Side-chain swaps in a minibinder against a cupin domain-containing protein

The target, a cupin domain-containing protein from Actinomycetes: MTHHVIRRAADATFAVPPQLPYGSTGFTRRTVVDEEDGSVHTGFGVCELTPDGAIGAHVHSYEESFHLLAGTVILDTPEGSYLLEEGDYGLLPTGVPHAWRGAGDTAARWADMLAPV

The starting design, a 65-residue minibinder: MTEKEYEEKKKKVEKNFKELFELLKNGYTEEELEKVRERLKSYPDIMADLFIDKDGNYFIFEDRR

The two are predicted to dock like this:
Amino acid sequence: MTHHVIRRAADATFAVPPQLPYGSTGFTRRTVVDEEDGSVHTGFGVCELTPDGAIGAHVHSYEESFHLLAGTVILDTPEGSYLLEEGDYGLLPTGVPHAWRGAGDTAARWADMLAPV
Amino acid sequence: MTEKEYEEKKKKVEKNFKELFELLKNGYTEEELEKVRERLKSYPDIMADLFIDKDGNYFIFEDRR
């Protein structure tokens, strides 16, 4: 049995997640690595949000790291709102509420990495 | 993990999410927030999201790994 998984970007399919925070629109996500691939601890995906889209407020029981791949997006937190640009990255710890809003003229795309604490 | 054990842990995560929401709504110290965050870290088997609406209702969704 193999112990590794390789995914090709050309085979990626972005879809609207079956469960979304209230007020979400214009959001799709591609799961890259998850439990179905045999991952015990991590999830990894790529998010896409249209300029007029939003991901409603939510909180994780796990940690989320992210890295912008293209475009711009606004991350709203209790401490403030951050306009994120290509190359920006960060961490959303367990228990930190946040939301995302589209910005700019083109869709934002970012990787997210999810892990249990 | 049995289904019963999972549901028990899920209920504890739900309780901690409710406590977290009340802190965020009513005002909090950094110490209070960290205490709830530390308790949530004791349930690594439960990877869940809390979705919050403007009326103070929430929904918890399980496992995103």
């Amino acid at each position: 049995m193999t112990h590794h998984v390789i995914r090709r970007a050309a085979d990626a399919t972005f879809a609207v997640p079956p469960q979304l925070p209230y007020g979400s629109t214009g959001f799709t996500r591609r799961t890259v690595v998850d439990e179905e691939d045999g991952s015990v601890h991590t999830g990894f995906g790529v998010c896409e949000l249209t300029p007029d889209g939003a991901i409603g407020a939510h909180v994780h029981s796990y940690e989320e790291s992210f890295h912008l791949l293209a475009g711009t997006v606004i991350l709203d937190t209790p401490e403030g709102s951050y306009l994120l640009e290509e190359g920006d990255y960060g961490l959303l710890p367990t228990g930190v509420p946040h939301a995302w809003r589209g910005a700019g003229d083109t869709a934002a795309r970012w990787a997210d990495m999810l892990a249990p604490v | 993990m049995t289904e019963k054990e999972y549901e028990e842990k899920k209920k504890k995560v739900e309780k901690n999410f409710k406590e977290l929401f009340e802190l965020l709504k009513n005002g909090y110290t950094e110490e209070e927030l960290e205490k709830v965050r530390e308790r949530l870290k004791s349930y690594p088997d439960i990877m869940a999201d809390l979705f919050i609406d403007k009326d103070g209702n929430y929904f918890i969704f399980e496992d995103r790994r």

The site centred on target A57 to S61, where the binder's first strand paired backbone to backbone with the target. The binder's helices covered the target loop T94 to P97, its aromatic side chains met the target loop Q19 to Y22, and binder M47 lay against target Y62, L114, A115 and P116.

All structures and binding effects described here were computed, not measured. Each variant carried swaps in the binder and was compared with the working design, the best up to that point.

1. In the I46→Y, I52→W, D53→V variant, the binder's predicted hold on the target was weaker. Binder I46 and I52 had made backbone hydrogen bonds to target S61 and A57, respectively, and binder D53 had touched target Y22. The variant could not be placed reliably. Bulky rings may have disturbed the strand pairing, but no swap could be blamed individually.

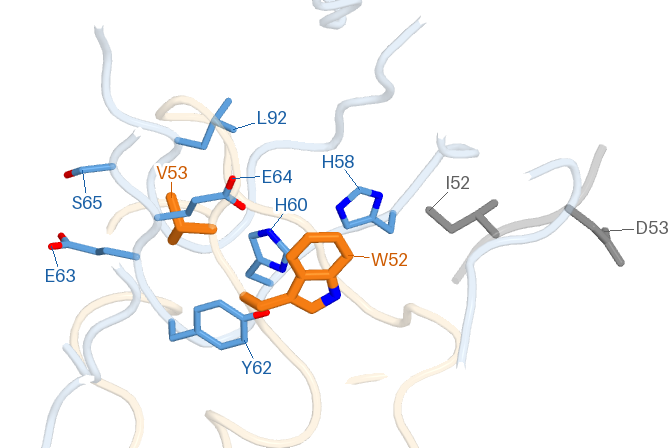
I52→W and D53→V overlaid on the earlier pose near target H58, H60 and Y62, with old side chains gray, new ones orange and target residues blue. The close-ups each come from a single predicted structure, whose polar contacts are dashed; the discussion ignores those that don't recur across predictions.

2. The L24→M variant was predicted to bind about as well as the working design and was not kept. On the first helix, methionine met target P97 as leucine had, suggesting that either hydrophobic side chain could cover the proline ring. Elsewhere, binder L20 reached target V59, while binder D49 lost its hydrogen bond to target H60.

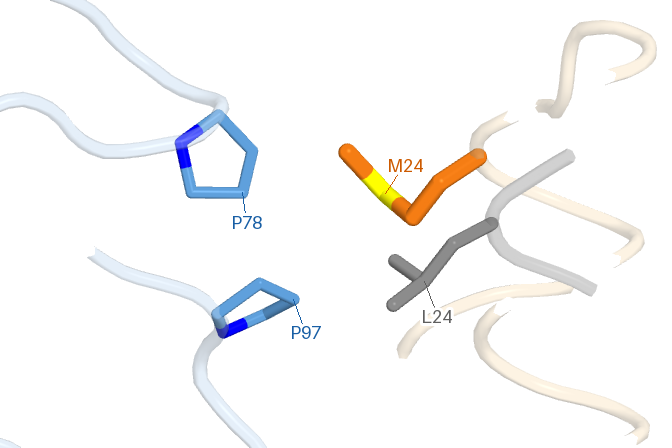
L24→M beside target P78 and P97.

3. For A48→V with L50→E, the computed verdict was detrimental. These first-strand residues had paired their backbones with target S61 and V59, and the variant had no dependable binding position. Backbone bonds still need compatible side chains: a branched valine may have crowded the pairing, or glutamate may have brought charge too near the hydrophobic target V59.

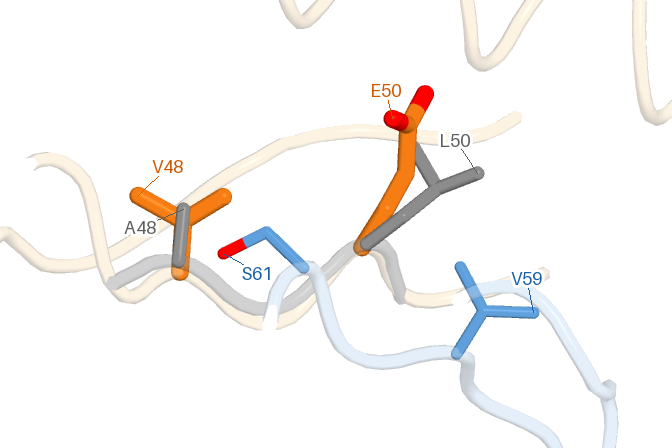
A48→V and L50→E with target V59 and S61.

4. The short version for I46→Y with R64→E: binding was expected to worsen. Both were loop residues, I46 making a backbone hydrogen bond to target S61 and R64 lacking a consistent partner. The new contacts were uncertain. I46→Y was also in variant 1, which made it a suspect, although it was never tested alone.

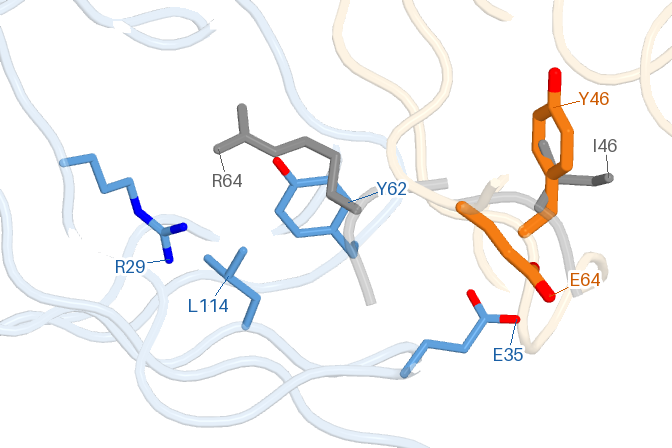
R64→E and I46→Y overlaid on the earlier pose, with target R29, E35, Y62 and L114.

5. In the L20→K, M47→K variant, the modelled grip on the target was far weaker. Binder L20, on the first helix, had rested on target G95, and binder M47 had occupied the patch around target Y62 and L114. No reliable arrangement emerged. Burying lysine strips water from a charged group, a plausible penalty at either position.

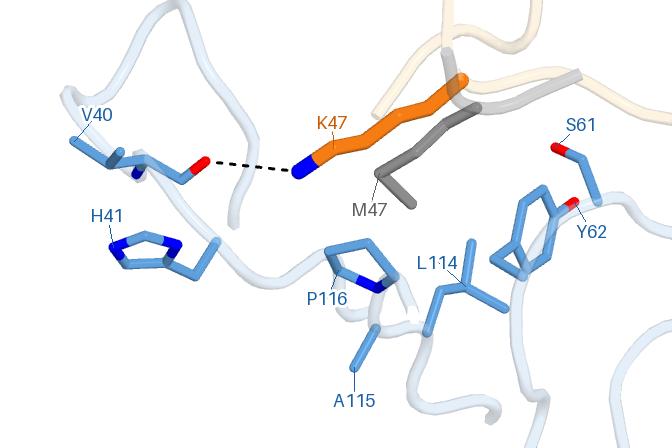
M47→K among target Y62, L114, A115 and P116.

6. The F17→K, F51→L, F61→L variant was expected to bind less avidly than the working design. Binder F17, on the first helix, had covered target H60 and S61. On the strands, binder F51 had met target Q19, L20, P21 and H58, and binder F61 had met target Q19. Lost aromatic surface or the added charge might have been responsible, but the variant's placement was too uncertain to tell.

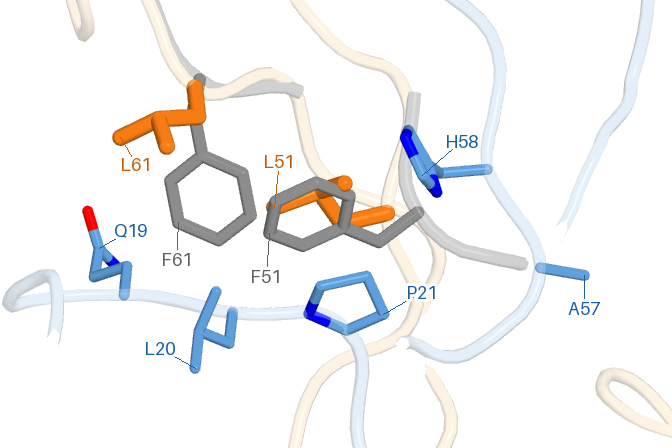
F51→L and F61→L near target Q19, L20, P21 and H58.

7. For M47→L, the predicted effect was inconsequential, and methionine stayed. Leucine kept the contacts with target Y62 and P116 but gave up target L114 and A115. This strand position apparently tolerated a shorter hydrophobic side chain that covered only part of the patch.

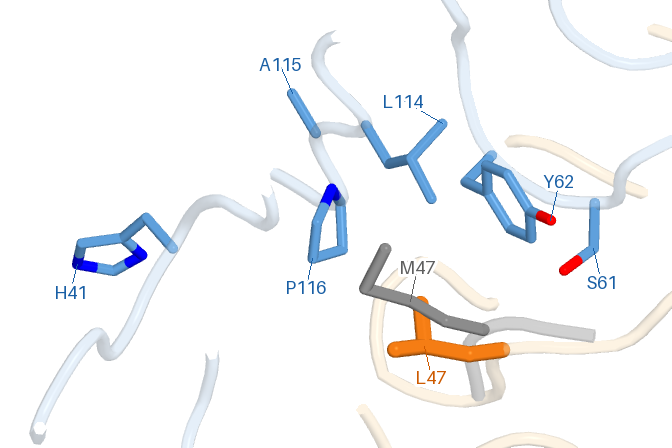
M47→L with target Y62, L114, A115 and P116.

8. The short version for F17→L with L40→Y: worse predicted binding. Binder F17 had lain against target H60 and S61, and binder L40, on the second helix, against target T94. One side chain shrank while the other grew, and without a trustworthy model of the complex their effects could not be separated. The starting sequence remained the working design.

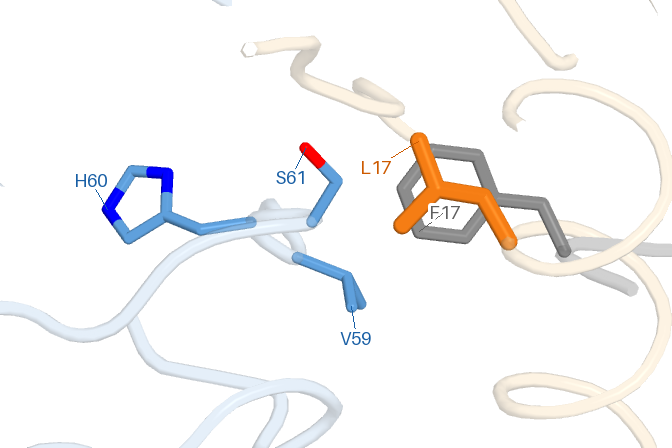
F17→L beside target V59, H60 and S61.

9. In the L20→I, F51→Y variant, the predicted hold was far stronger, and this became the working design. Isoleucine kept target G95 and added P97. Tyrosine retained target L20, P21 and H58 and exchanged Q19 for Y22. Binder F21, L24 and R37 gained contacts with target V59, P78 and V96, respectively, although binder D49 lost its hydrogen bond to target H60. Closer seating of the helices may explain the gain, which belonged to the two swaps jointly.

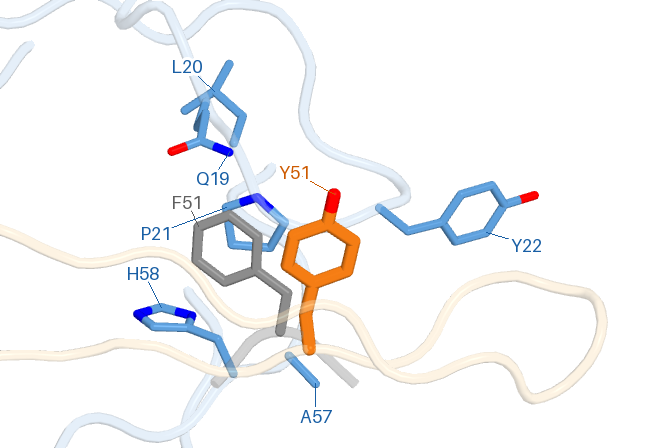
F51→Y among target Q19, L20, P21, Y22 and H58.

10. The D49→E variant was predicted to bind less avidly than the working design. The longer acid, on the first strand, kept the hydrogen bond to target Y62 but now leaned on target H58 and H60. Contacts formed elsewhere with target A57 and P78, while binder Y51 and D53 both lost target Y22. The extra methylene may have shifted the binder away from that ring.

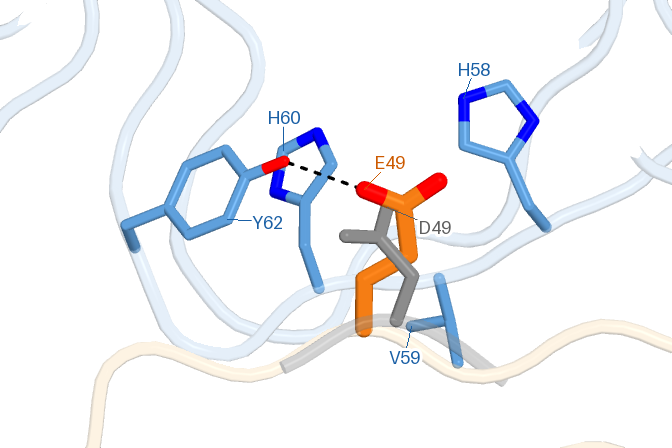
D49→E with target H58, H60 and Y62.

11. For I20→V with K54→M, the computed verdict was strongly detrimental. Valine, a carbon smaller, no longer held target G95 or P97, whereas binder loop position 54 touched target Y22 with either side chain. Binder F21, L24 and Y51 lost target V59, P78 and Y22, respectively, and new hydrogen bonds to target H60 and A57 did not compensate. This pointed toward the valine, without isolating it.

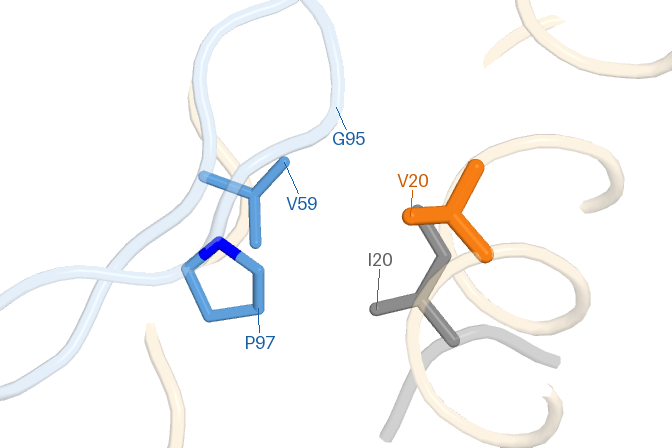
I20→V near target V59, G95 and P97.

12. The short version for F17→L alone: better predicted binding, so it was carried forward. Leucine touched the same target residues as phenylalanine, V59, H60 and S61, leaving the gain unexplained locally. Binder R37 moved from target V96 to T94, binder F61 reached target L20, and binder R65 paired its backbone with target E35. The setback in variant 8 may therefore have come from L40→Y, or from the different residues then at binder positions 20 and 51.

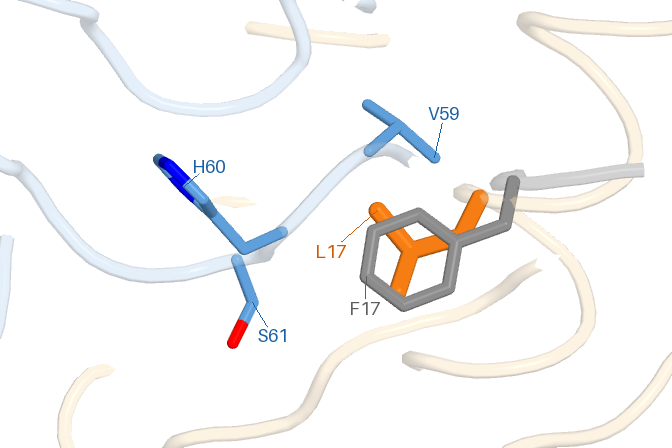
F17→L against target V59, H60 and S61.

13. In the R37→Y, R65→D variant, the modelled hold was much weaker. From the second helix, binder R37 had lain along target T94 and G95 and hydrogen-bonded to the G95 backbone. The binder's terminal R65 had met target E35 and T42. The variant found no convincing position. Losing arginine's reach and hydrogen-bond donors, or making the binder more negative, could have contributed.

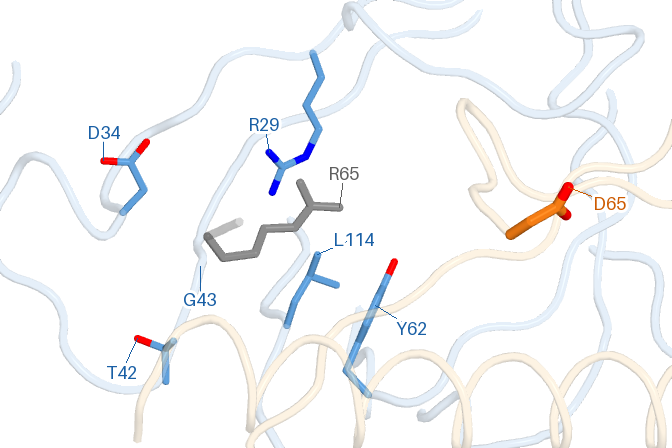
R65→D overlaid on the earlier pose, near target R29, D34 and T42.

14. The F61→Y, E62→D, D63→L variant was expected to bind more avidly than the working design, and replaced it. On the second strand, binder Y61 kept target Q19 but lost L20, and binder position 62 still had no regular partner. In the following loop, leucine stayed against target Y62 without aspartate's hydrogen bond. Binder Y51 gained hydrogen bonds to target Q19 and the target L20 backbone, perhaps outweighing the lost links from binder R37 and R65 to target T94 and E35. No single swap could be credited.

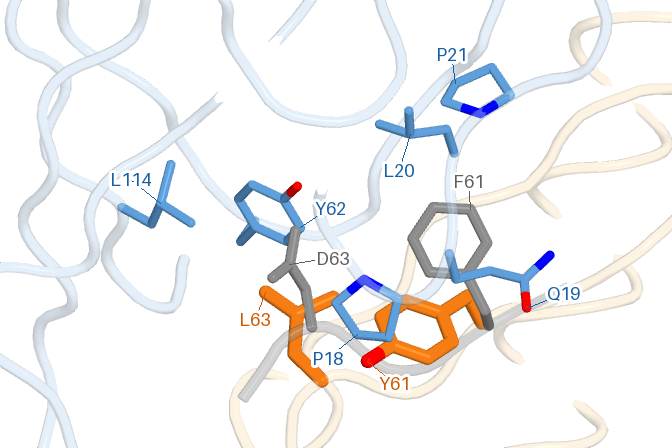
F61→Y and D63→L with target Q19, L20 and Y62.

15. For L17→E, L24→V and L50→F together, the predicted effect was severely detrimental. Binder L17 had covered target V59 to S61, binder L24 had touched target P78 and P97, and binder L50 had paired with and rested against target V59. The new geometry was unresolved. A buried charge, a shortened side chain or an oversized ring could each have spoiled this largely hydrophobic face.

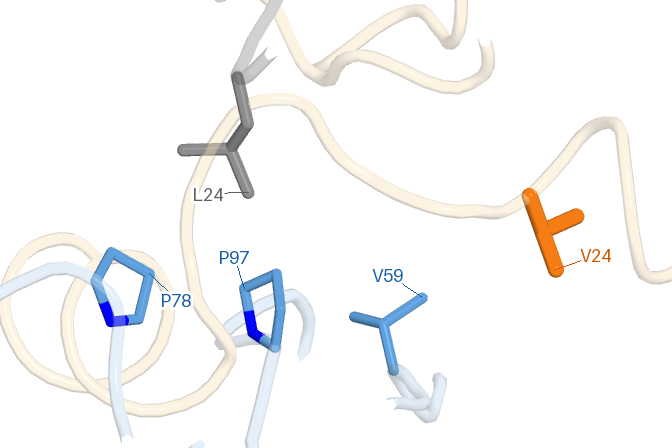
L24→V overlaid on the earlier pose, with target V59, P78 and P97.

16. The short version for L24→R, R37→M and I52→F: far worse predicted binding. Arginine still met target P78 and P97, placing a charged residue against nonpolar rings. Methionine touched target T94 and G95 but lost the hydrogen bond to the G95 backbone. Phenylalanine formed a backbone bond with target Y22, which isoleucine had only grazed. Binder P44 and M47 lost target V117 and P116, while binder E30 moved clear of the like-charged target E79. The misplaced charge and lost hydrogen bond were plausible but unproven causes.

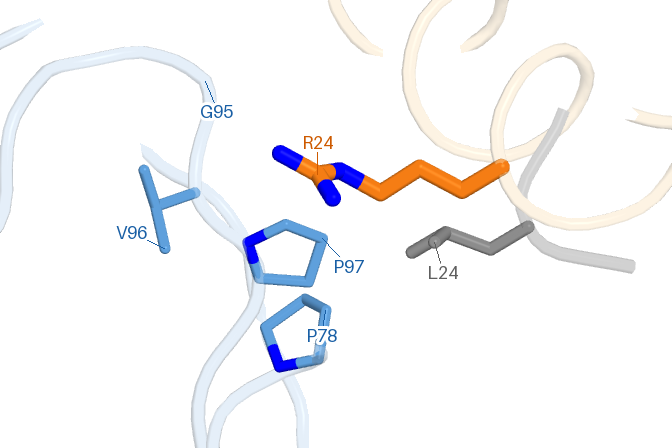
L24→R beside target P78, G95, V96 and P97.

The best design overall was variant 14, which carried F17→L, L20→I, F51→Y, F61→Y, E62→D and D63→L and was predicted to bind far better than the start.

Its sequence: MTEKEYEEKKKKVEKNLKEIFELLKNGYTEEELEKVRERLKSYPDIMADLYIDKDGNYFIYDLRR

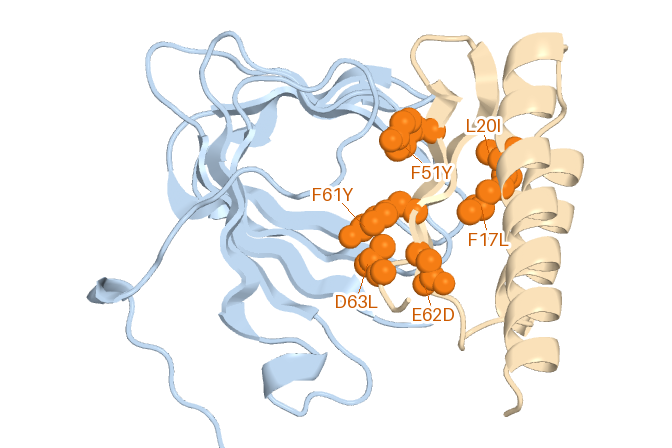
The whole final complex, with the target pale blue, the binder pale orange and side chains that differ from the start as orange spheres.

Against this target, the predictions favored a binder strand that paired with target V59 and S61 through a small A48 and a hydrophobic L50. Beside it, they favored methionine or leucine at binder position 47, aspartate over glutamate at 49, and a tyrosine at 51 that could both cover and hydrogen-bond to the target's Q19 to Y22 loop. On the helices, they favored leucine at 17, isoleucine at 20 and leucine at 24 (methionine was comparable in the starting design), facing target V59, P78 and P97, with binder R37 bonding to the target G95 backbone. Support for binder I20, Y51, Y61, D62 and L63 came only from combined swaps.

The predictions disfavored variants that put charge at binder positions 17, 20, 24, 47 or 50, shortened 20 or 24 to valine, replaced R37, or added aromatic bulk at 40, 46, 50 or 52. These warnings also rested on combined swaps, but together they suggested keeping the strand pairing intact and surrounding it with closely fitted nonpolar side chains.